The target is a DUF1127 domain-containing protein from Roseobacteraceae.

Target sequence (residues cited without a prefix): MAYVSETPRVAGGFTPAWFSAMVEAYRIVRIRREAYRRTFNELSAMNDKELADIGLSSLMVRDIARQAAAMAA

Starting antibody Fv (heavy chain H:, light chain L:, each numbered sequentially): VH: QVQLVQSGAEVKKPGASVKVSCKASGYFFSRSLINWMRQAPGQGLEWMGWILTSVGVPTYADKFQGRVTFTLDTSISTAYMELSRLRSDDTAVYYCARWPFSGGDKKHYWGQGTLVTVSS VL: DVVMTQSPLSLPVTLGQPASISCRSSQSLPPSESPMTSHWYLQKPGQSPQLLIYLNSNRASGVPDRFSGSGSGTDFTLKISRVEAEDVGVYYCMQDFEITRTFGQGTKLEIK

Backbone model:
Amino acid sequence: MAYVSETPRVAGGFTPAWFSAMVEAYRIVRIRREAYRRTFNELSAMNDKELADIGLSSLMVRDIARQAAAMAA
Amino acid sequence: QVQLVQSGAEVKKPGASVKVSCKASGYFFSRSLINWMRQAPGQGLEWMGWILTSVGVPTYADKFQGRVTFTLDTSISTAYMELSRLRSDDTAVYYCARWPFSGGDKKHYWGQGTLVTVSS
Amino acid sequence: DVVMTQSPLSLPVTLGQPASISCRSSQSLPPSESPMTSHWYLQKPGQSPQLLIYLNSNRASGVPDRFSGSGSGTDFTLKISRVEAEDVGVYYCMQDFEITRTFGQGTKLEIK
């Protein structure tokens, strides 16, 4: 007489891949926002002459801050 | 007196990386824009990008995006350029330059150049 | 990216004669009163480049009066009123109006 054995259950005990991806996406957004804000604030504290003295203009400030955010992560 | 002093010449094999240093001496490393250029033998100047020293923010020319990294060590007033996955056409003199137009000083300051040779 | 196109690429000049180098941008750059536009550099043999003219027409510190720059929009010119032996080298125009910077191809000035 043969007994039917039950199929073992697979237990998951680690972070799912979709959750890790969501955490990483959030981390990237935060890093990029901080890079934007820091760059924008530093350049906005400079007047037009100070910016020109380092080879920048006030018209570049937002574009540089966007580039900084894009490069941060 | 402002001076930019670069690290010495390097010989590298294809596929390697190189890291060139650019040490600023003088008063104004903070709030400066350090540009990186290169010049292949017998060729013109090519802009690679810049780094804003106040916040450590780089901008890279499209051609070098993904292969070049600019970093700083502000404690020793030094900027670094690292170029990875080197090819023979990366053989060039690499320059750092600072773009200041301070009050009475209407001069851009350039490093002496660093020859990087990539050969098998 | 703004492309800067120089002409001529080779410029042999008789000592004491004038020289003129042209640079054209692929898009209009601001006037010289703007803090950002075009600039001129000289790279003498064996040296790093040095600034000659900034903001189209202003001479850098220590640059002789025989060097002048002009132009606006897309067309820029460097002039040397009387070429001297120490003027030998490669001349580059450069724009810094955009986030990216671009150099012209260079003009090699030689004494005939």
């Amino acid at each position: 007489m043969a007994y039917v054995s039950e199929t073992p259950r697979v237990a998951g005990g680690f972070t799912p891949a979709w959750f890790s991806a969501m955490v990483e996406a959030y981390r990237i957004v935060r890093i990029r926002r901080e890079a934007y804000r820091r760059t924008f604030n530093e350049l906005s504290a400079m007047n037009d002459k100070e910016l020109a003295d380092i080879g920048l203009s006030s018209l570049m400030v937002r574009d540089i801050a966007r580039q900084a955010a894009a490069m941060a992560a | 007196q402002v001076q930019l002093v670069q690290s010495g010449a390097e010989v590298k094999k294809p596929g390697a990386s190189v890291k060139v240093s650019c040490k600023a001496s003088g008063y104004f490393f903070s709030r400066s824009l350090i540009n990186w250029m290169r010049q292949a033998p017998g060729q013109g100047l090519e802009w690679m990008g810049w780094i804003l020293t106040s916040v450590g923010v780089p901008t890279y020319a499209d051609k070098f995006q993904g292969r070049v990294t600019f970093t700083l060590d502000t404690s020793i007033s030094t900027a670094y350029m690292e170029l990875s996955r080197l090819r023979s056409d990366d053989t060039a003199v690499y320059y750092c330059a600072r773009w200041p137009f301070s009050g009475g000083d209407k001069k851009h300051y350039w490093g002496q150049g660093t020859l990087v040779t990539v050969s098998s | 990216d703004v492309v800067m196109t120089q002409s001529p690429l080779s410029l042999p000049v008789t000592l004491g004669q004038p020289a003129s180098i042209s640079c054209r941008s692929s898009q209009s750059l601001p006037p010289s009163e703007s803090p950002m536009t075009s600039h001129w550099y000289l790279q003498k043999p064996g040296q790093s480049p040095q600034l000659l003219i900034y903001l189209n027409s202003n001479r850098a510190s220590g640059v002789p009066d025989r060097f002048s720059g002009s132009g606006s929009g897309t067309d820029f010119t460097l002039k040397i009123s009387r070429v001297e032996a120490e003027d030998v080298g490669v001349y580059y125009c450069m724009q810094d109006f955009e986030i990216t910077r671009t150099f012209g191809q260079g003009t090699k000035l030689e004494i005939k």

All structures and binding outcomes here are computed predictions, not assay results.

## Step 1: CDR-H2

Carrying H:W50→V/H:V55→W, the binder is predicted to engage the target more weakly than the starting design, which remains the baseline. In the baseline, H:W50 lies against target I64, while H:V55 meets E42 and makes a backbone hydrogen bond to R38. The variant cannot be placed reliably. Removing a large ring at one site and crowding the other could each be responsible.

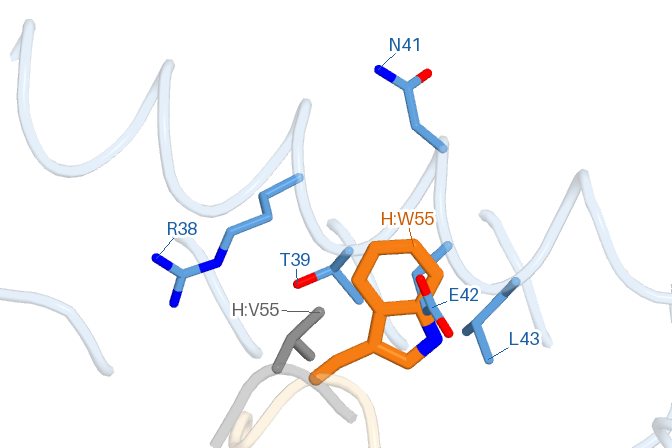
H:V55→W overlaid on the baseline pose near target R38, T39 and E42, with the old side chain gray, the new one orange and target residues blue. Dashes in these pictures mark polar contacts in a single prediction; the discussion ignores those that don't recur across predictions.

## Step 2: Three loops

Relative to the baseline, H:V57→A/H:W99→S/L:R101→F makes the Fv a poorer predicted binder, and is dropped. H:V57 rests on target T39 and A68, H:W99 grazes D53 to G55, and L:R101 hydrogen-bonds to the G55 backbone. No dependable complex emerges, but the smaller side chains offer less packing surface, and phenylalanine cannot replace arginine's hydrogen bond.

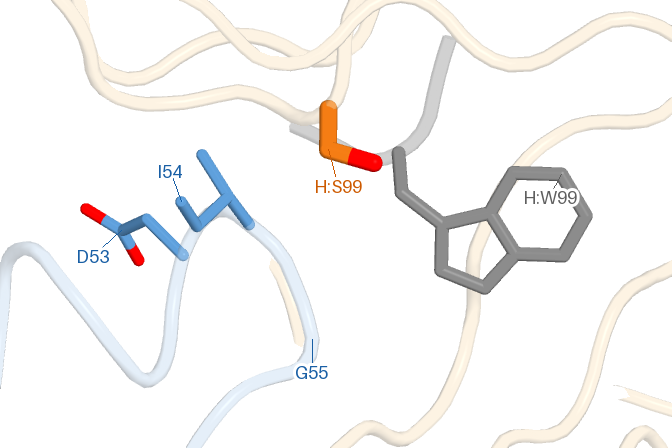
H:W99→S beside target D53, I54 and G55.

## Step 3: CDR-L1 and CDR-L3

L:P31→F/L:E98→G leaves the modelled hold on the target tighter, and the variant becomes the baseline. Before and after, L:31 has no steady contact and L:98 only brushes target M60. The gains appear elsewhere, with H:V55 reaching T39 and L:I99 reaching Q67. This suggests an indirect effect on loop shape, which cannot be assigned to either mutation.

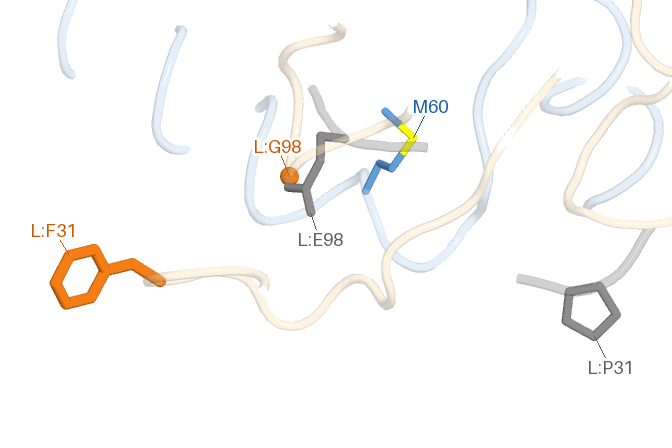
L:E98→G and L:P31→F with target M60.

## Step 4: H:31, H:55 and L:35

H:R31→K/H:V55→S/L:P35→Y compromises predicted affinity and is not kept. The original residues all provide packing: H:R31 against target M46, H:V55 against T39 and E42, and L:P35 against L59. Some of that fit may be lost, but the variant's position is too uncertain to say where.

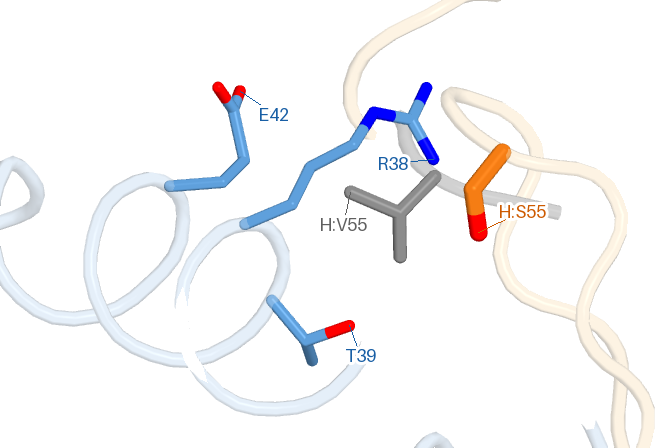
H:V55→S overlaid on the baseline pose near target R38, T39 and E42.

## Step 5: Threonine at H:102

Taken alone, H:S102→T is expected to bind about as tightly as the baseline, which stays. Serine only skims target D53, whereas threonine, with its extra methyl, settles against it. H:W50 also picks up L56, but the added packing brings no clear benefit.

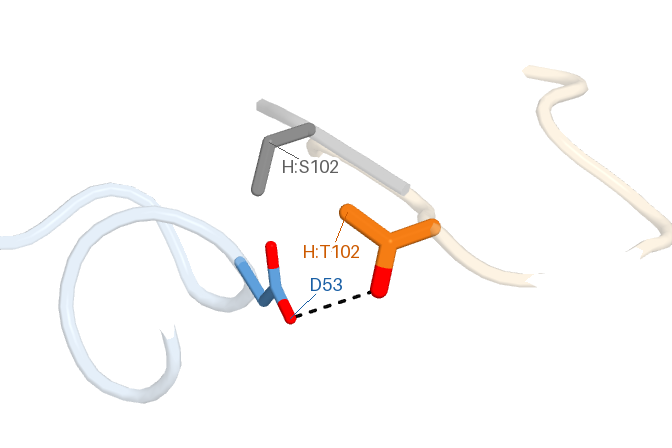
H:S102→T near target D53, with the old binder overlaid on the new pose.

## Step 6: CDR-H3

In the H:W99→D/H:F101→Y/H:S102→D variant, predicted recognition of the target is poorer, so the baseline stands. H:W99 lies on target G55, while H:F101 and H:S102 sit lightly by D53. The variant has no trustworthy binding pose. Plausible costs are the loss of the tryptophan ring and the arrival of two carboxylates near the acidic D53.

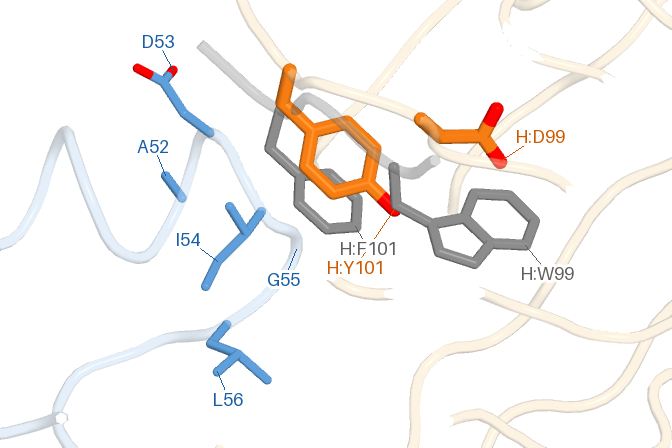
H:F101→Y and H:W99→D along target A52 to L56.

## Step 7: Methionine at H:31

With H:R31→M, the computed interaction is weaker than the baseline's, and arginine stays. Both side chains lean on target M46. Elsewhere, H:V55 loses E42, although H:V57 and the H:P58 backbone gain Q67. In the starting design this arginine forms salt bridges with E42 and E50, so a neutral replacement may suit these acidic surroundings less well.

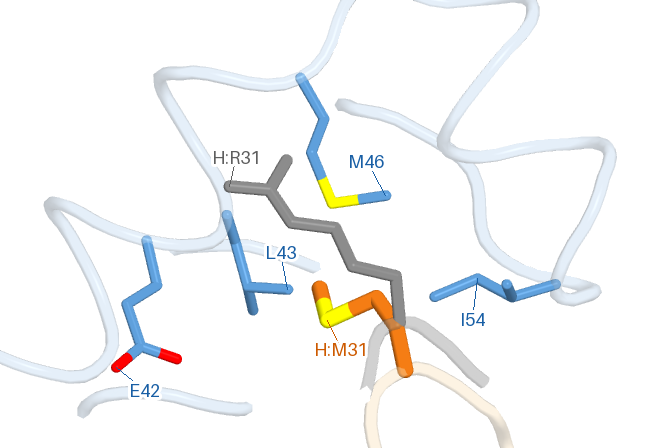
H:R31→M among target E42, L43, M46 and I54.

## Step 8: Threonine at H:58

H:P58→T makes the Fv a better predicted binder than the baseline and is carried forward. Threonine keeps proline's contact with target M71 and adds a backbone hydrogen bond to Q67, which neighbouring H:V57 now also touches. Replacing proline frees an amide NH and relaxes the main chain, which may let this strand sit better against the target helix.

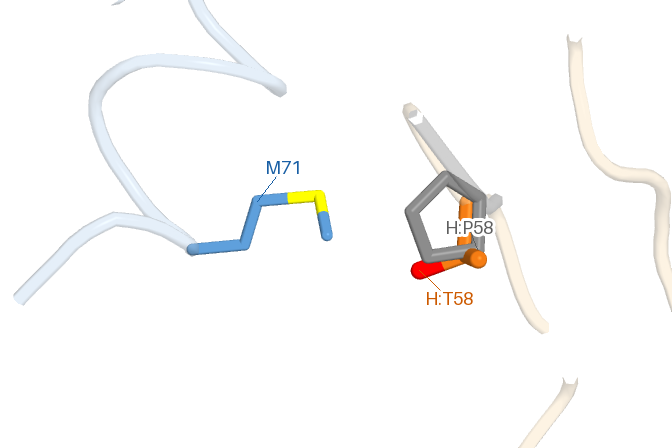
H:P58→T beside target M71.

## Step 9: Tyrosine at H:103

H:G103→Y leaves the predicted hold about as it was, and is not adopted. Neither residue steadily contacts the target. L:S34 gains a hydrogen bond to the backbone of target L59, and L:P35 nestles against the same residue, with no evident net gain.

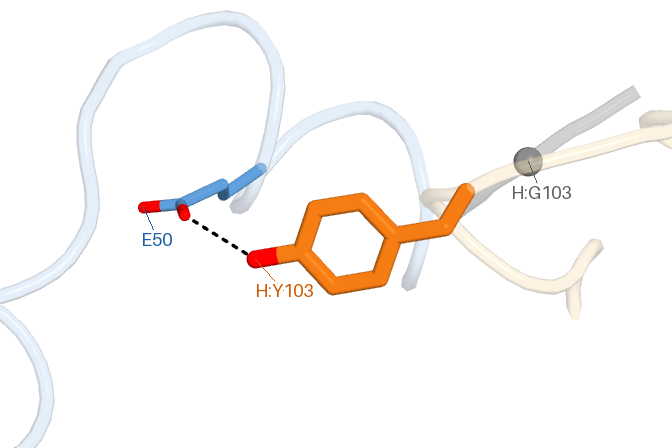
H:G103→Y with target E50.

## Step 10: Methionine at H:57

The H:V57→M mutation lowers predicted affinity, so valine stays. Valine fits against target Q67, A68 and M71, while methionine trades M71 for I64. H:V55 gains R38, but H:W50 loses I64 and H:T58 loses its hydrogen bond to Q67. The longer side chain appears to reach I64 at its neighbours' expense.

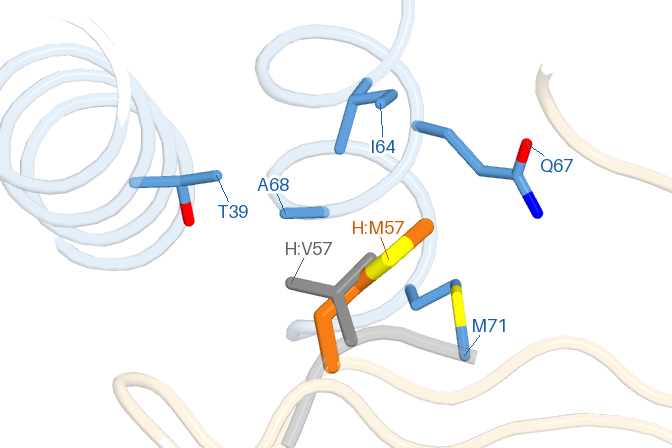
H:V57→M among target T39, I64, Q67, A68 and M71.

## Step 11: H:55, H:57 and H:99

The H:V55→N/H:V57→F/H:W99→M variant is expected to bind less tightly than the baseline and is set aside. H:55 goes from resting on target T39 and E42 to grazing R38 and E42. H:F57 keeps only A68, and H:M99 has a fainter contact with I54 and G55. The H:T58 bond to Q67 also disappears. New polar links, from H:S54 to E42 and from L:E33 to D63 and R66, apparently cannot make up for these losses.

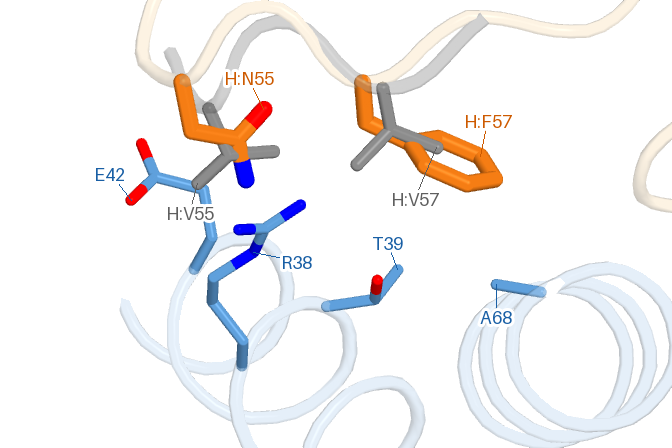
H:V57→F and H:V55→N near target R38, T39, E42 and A68, with the old binder overlaid on the new pose.

## Step 12: H:57 and L:101

In the H:V57→T/L:R101→Q variant, modelled recognition is far poorer, and neither mutation is kept. No reliable pose shows why. Threonine has valine's shape but puts a hydroxyl near the nonpolar target residues A68 and M71. Glutamine, shorter than arginine and neutral, may fail to reach the G55 backbone.

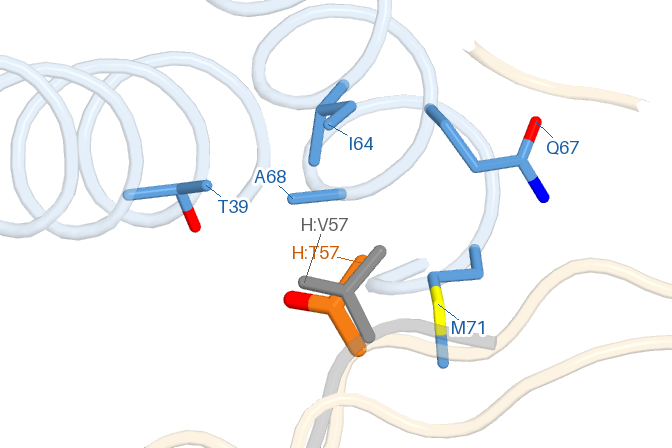
H:V57→T overlaid on the baseline pose near target I64, Q67, A68 and M71.

## Step 13: H:57, H:101 and L:55

Carrying H:V57→I/H:F101→Y/L:L55→N, the binder forms a weaker predicted interaction, and the baseline is unchanged. H:I57 keeps target A68 but exchanges Q67 and M71 for T39. H:Y101 gives up a light touch on D53, and L:N55 loses leucine's contact with A52. Any of these losses could contribute.

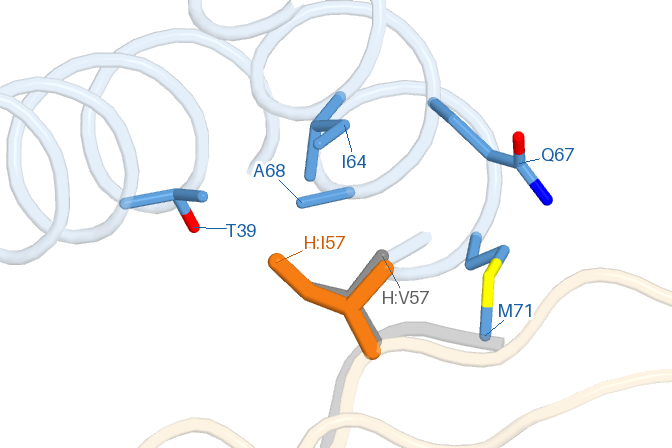
H:V57→I among target T39, I64, Q67, A68 and M71.

## Step 14: Phenylalanine at H:33

Relative to the baseline, H:L33→F makes the Fv a far poorer predicted binder, so leucine stays. Both residues sit against target L56, and L:E33 even gains a salt bridge to R66, so the contacts do not explain the drop. One possibility is that the rigid ring is too bulky beside the target's G55–L56 loop.

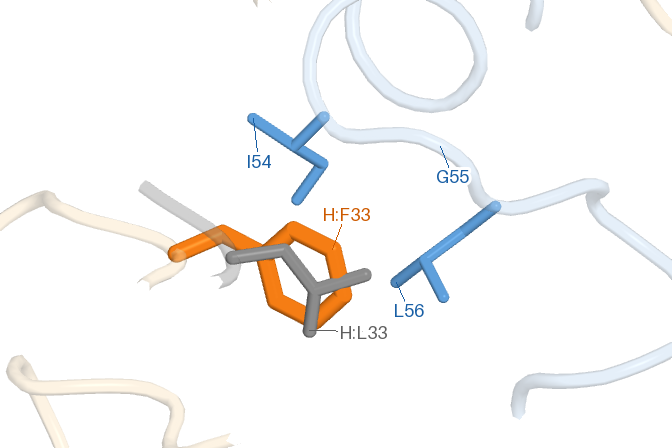
H:L33→F beside target I54, G55 and L56.

## Step 15: H:102 with H:T58 present

H:S102→T again leaves the computed hold much as it was, and serine is retained. This time threonine has no steady contact, where serine brushes target D53. Together with step 5, this suggests that touching D53 from this position matters little.

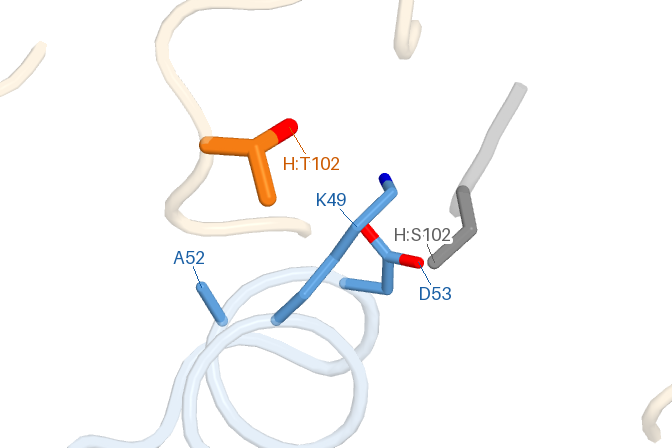
H:S102→T near target K49, A52 and D53, with the old binder overlaid on the new pose.

## Step 16: Both CDR3 loops

H:F101→Y/L:G98→T/L:I99→Y reduces predicted affinity and is dropped. H:101 and L:98 keep their marginal contacts with target D53 and M60 respectively, while H:S102 closes in on D53. L:Y99 retains D63 and I64 but swaps Q67 for M60. Tyrosine may fit this helix face less well than isoleucine, though its effect is not isolated.

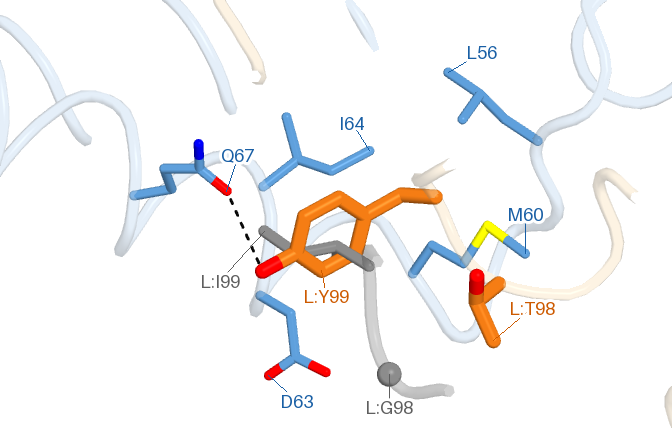
L:I99→Y and L:G98→T near target M60, D63, I64 and Q67.

## Step 17: H:52, H:55 and H:100

The H:L52→F/H:V55→T/H:P100→E variant is expected to bind more tightly than the baseline, and replaces it. Where H:L52 meets only target L43, phenylalanine spreads across E42, L43 and M46. H:T55 preserves valine's branched shape and its packing with T39 and E42, while adding a hydrogen bond to T39.

H:E100 replaces a light contact with D53 and I54 by a negative charge close to D53, which is normally unfavorable. Elsewhere, H:V57 gains I64, L:R101 adds a hydrogen bond to the I54 backbone, and L:I99 loses D63. The CDR-H2 changes offer the readiest explanation, but none of the three is tested alone.

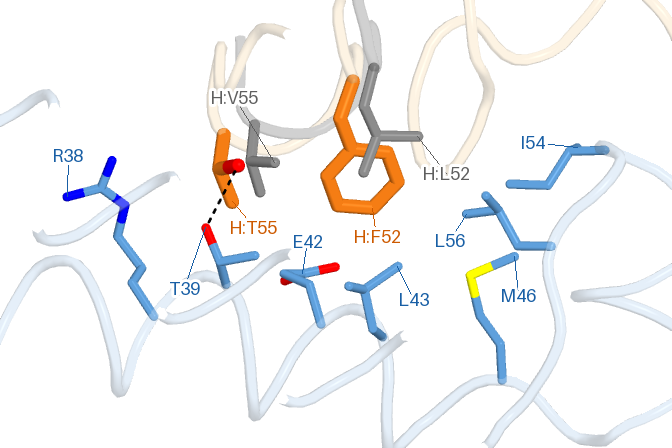
H:L52→F and H:V55→T near target T39, E42, L43 and M46.

## Step 18: H:54, H:58 and L:98

In the H:S54→N/H:T58→Y/L:G98→L variant, predicted recognition is far poorer, and the baseline stays. The mutated sites show little harm: H:N54 adds a hydrogen bond to target E42, H:Y58 keeps Q67 and M71, and L:L98 grazes M60 and D63. However, H:R31 shifts its salt bridge from E42 to E50, H:F52 loses E42, and L:R101 loses its bond to I54, although H:T55 gains R38. The larger side chains may be unsettling the surrounding interface.

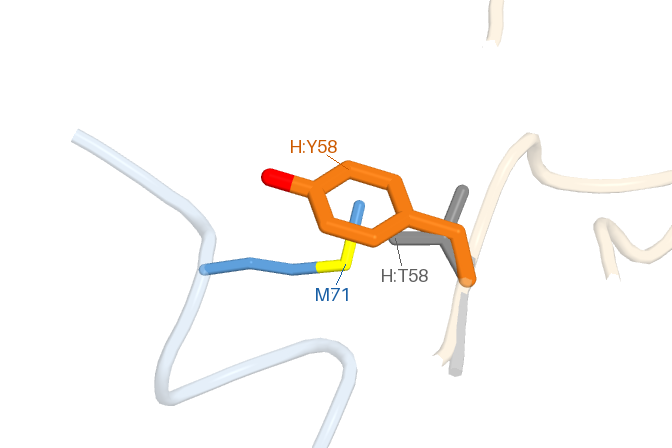
H:T58→Y beside target M71.

## The resulting design

The best design comes from step 17 and carries H:L52→F/H:V55→T/H:P58→T/H:P100→E/L:P31→F/L:E98→G. It is predicted to bind far better than the start, with moderate confidence in the modelled interface.

Final sequence: VH: QVQLVQSGAEVKKPGASVKVSCKASGYFFSRSLINWMRQAPGQGLEWMGWIFTSTGVTTYADKFQGRVTFTLDTSISTAYMELSRLRSDDTAVYYCARWEFSGGDKKHYWGQGTLVTVSS VL: DVVMTQSPLSLPVTLGQPASISCRSSQSLPFSESPMTSHWYLQKPGQSPQLLIYLNSNRASGVPDRFSGSGSGTDFTLKISRVEAEDVGVYYCMQDFGITRTFGQGTKLEIK

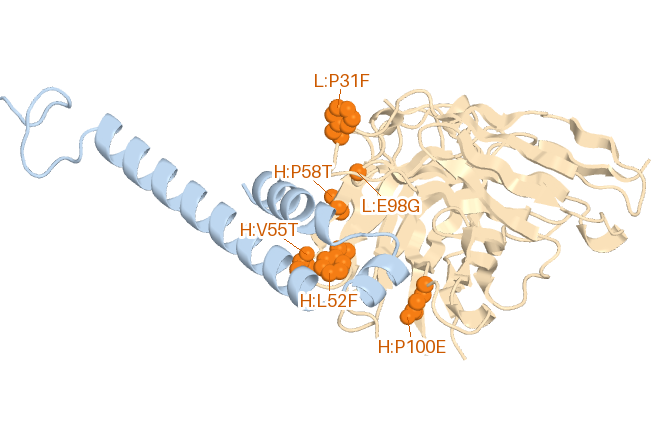
The final complex, with the target pale blue, the binder pale orange and side chains that differ from the start as orange spheres.

## What the target wants

The predictions favor a CDR-H2 fitted closely to two helical stretches of the target. Facing T39 to M46, they favor an aromatic H:F52 together with a small hydrogen-bonding H:T55, and arginine at H:31 to pair with E42. Facing I64 to M71, the favored arrangement has H:W50 on I64, a compact nonpolar valine at H:57, and threonine at H:58 with its backbone bonded to Q67. The aliphatic L:I99 covers M60 and I64.

Between those stretches, target D53 to L56 takes leucine at H:33, packing and a backbone hydrogen bond from H:F101, and a long donor, L:R101, for the I54 and G55 backbone. L:F31 and L:G98 help as a pair, apparently indirectly. H:E100 sits beside a like charge, and its own value is unknown.

The clearest changes to avoid are phenylalanine at H:33 and methionine at H:31 or H:57, each of which weakens predicted binding alone. Every variant replacing H:V57, H:W99, H:F101 or L:R101 also fares worse, though nearly all carry other mutations. Extra bulk at H:102 or H:103 makes little difference. Overall, the predictions favor new contacts that leave the existing fit around E42, G55 and Q67 intact.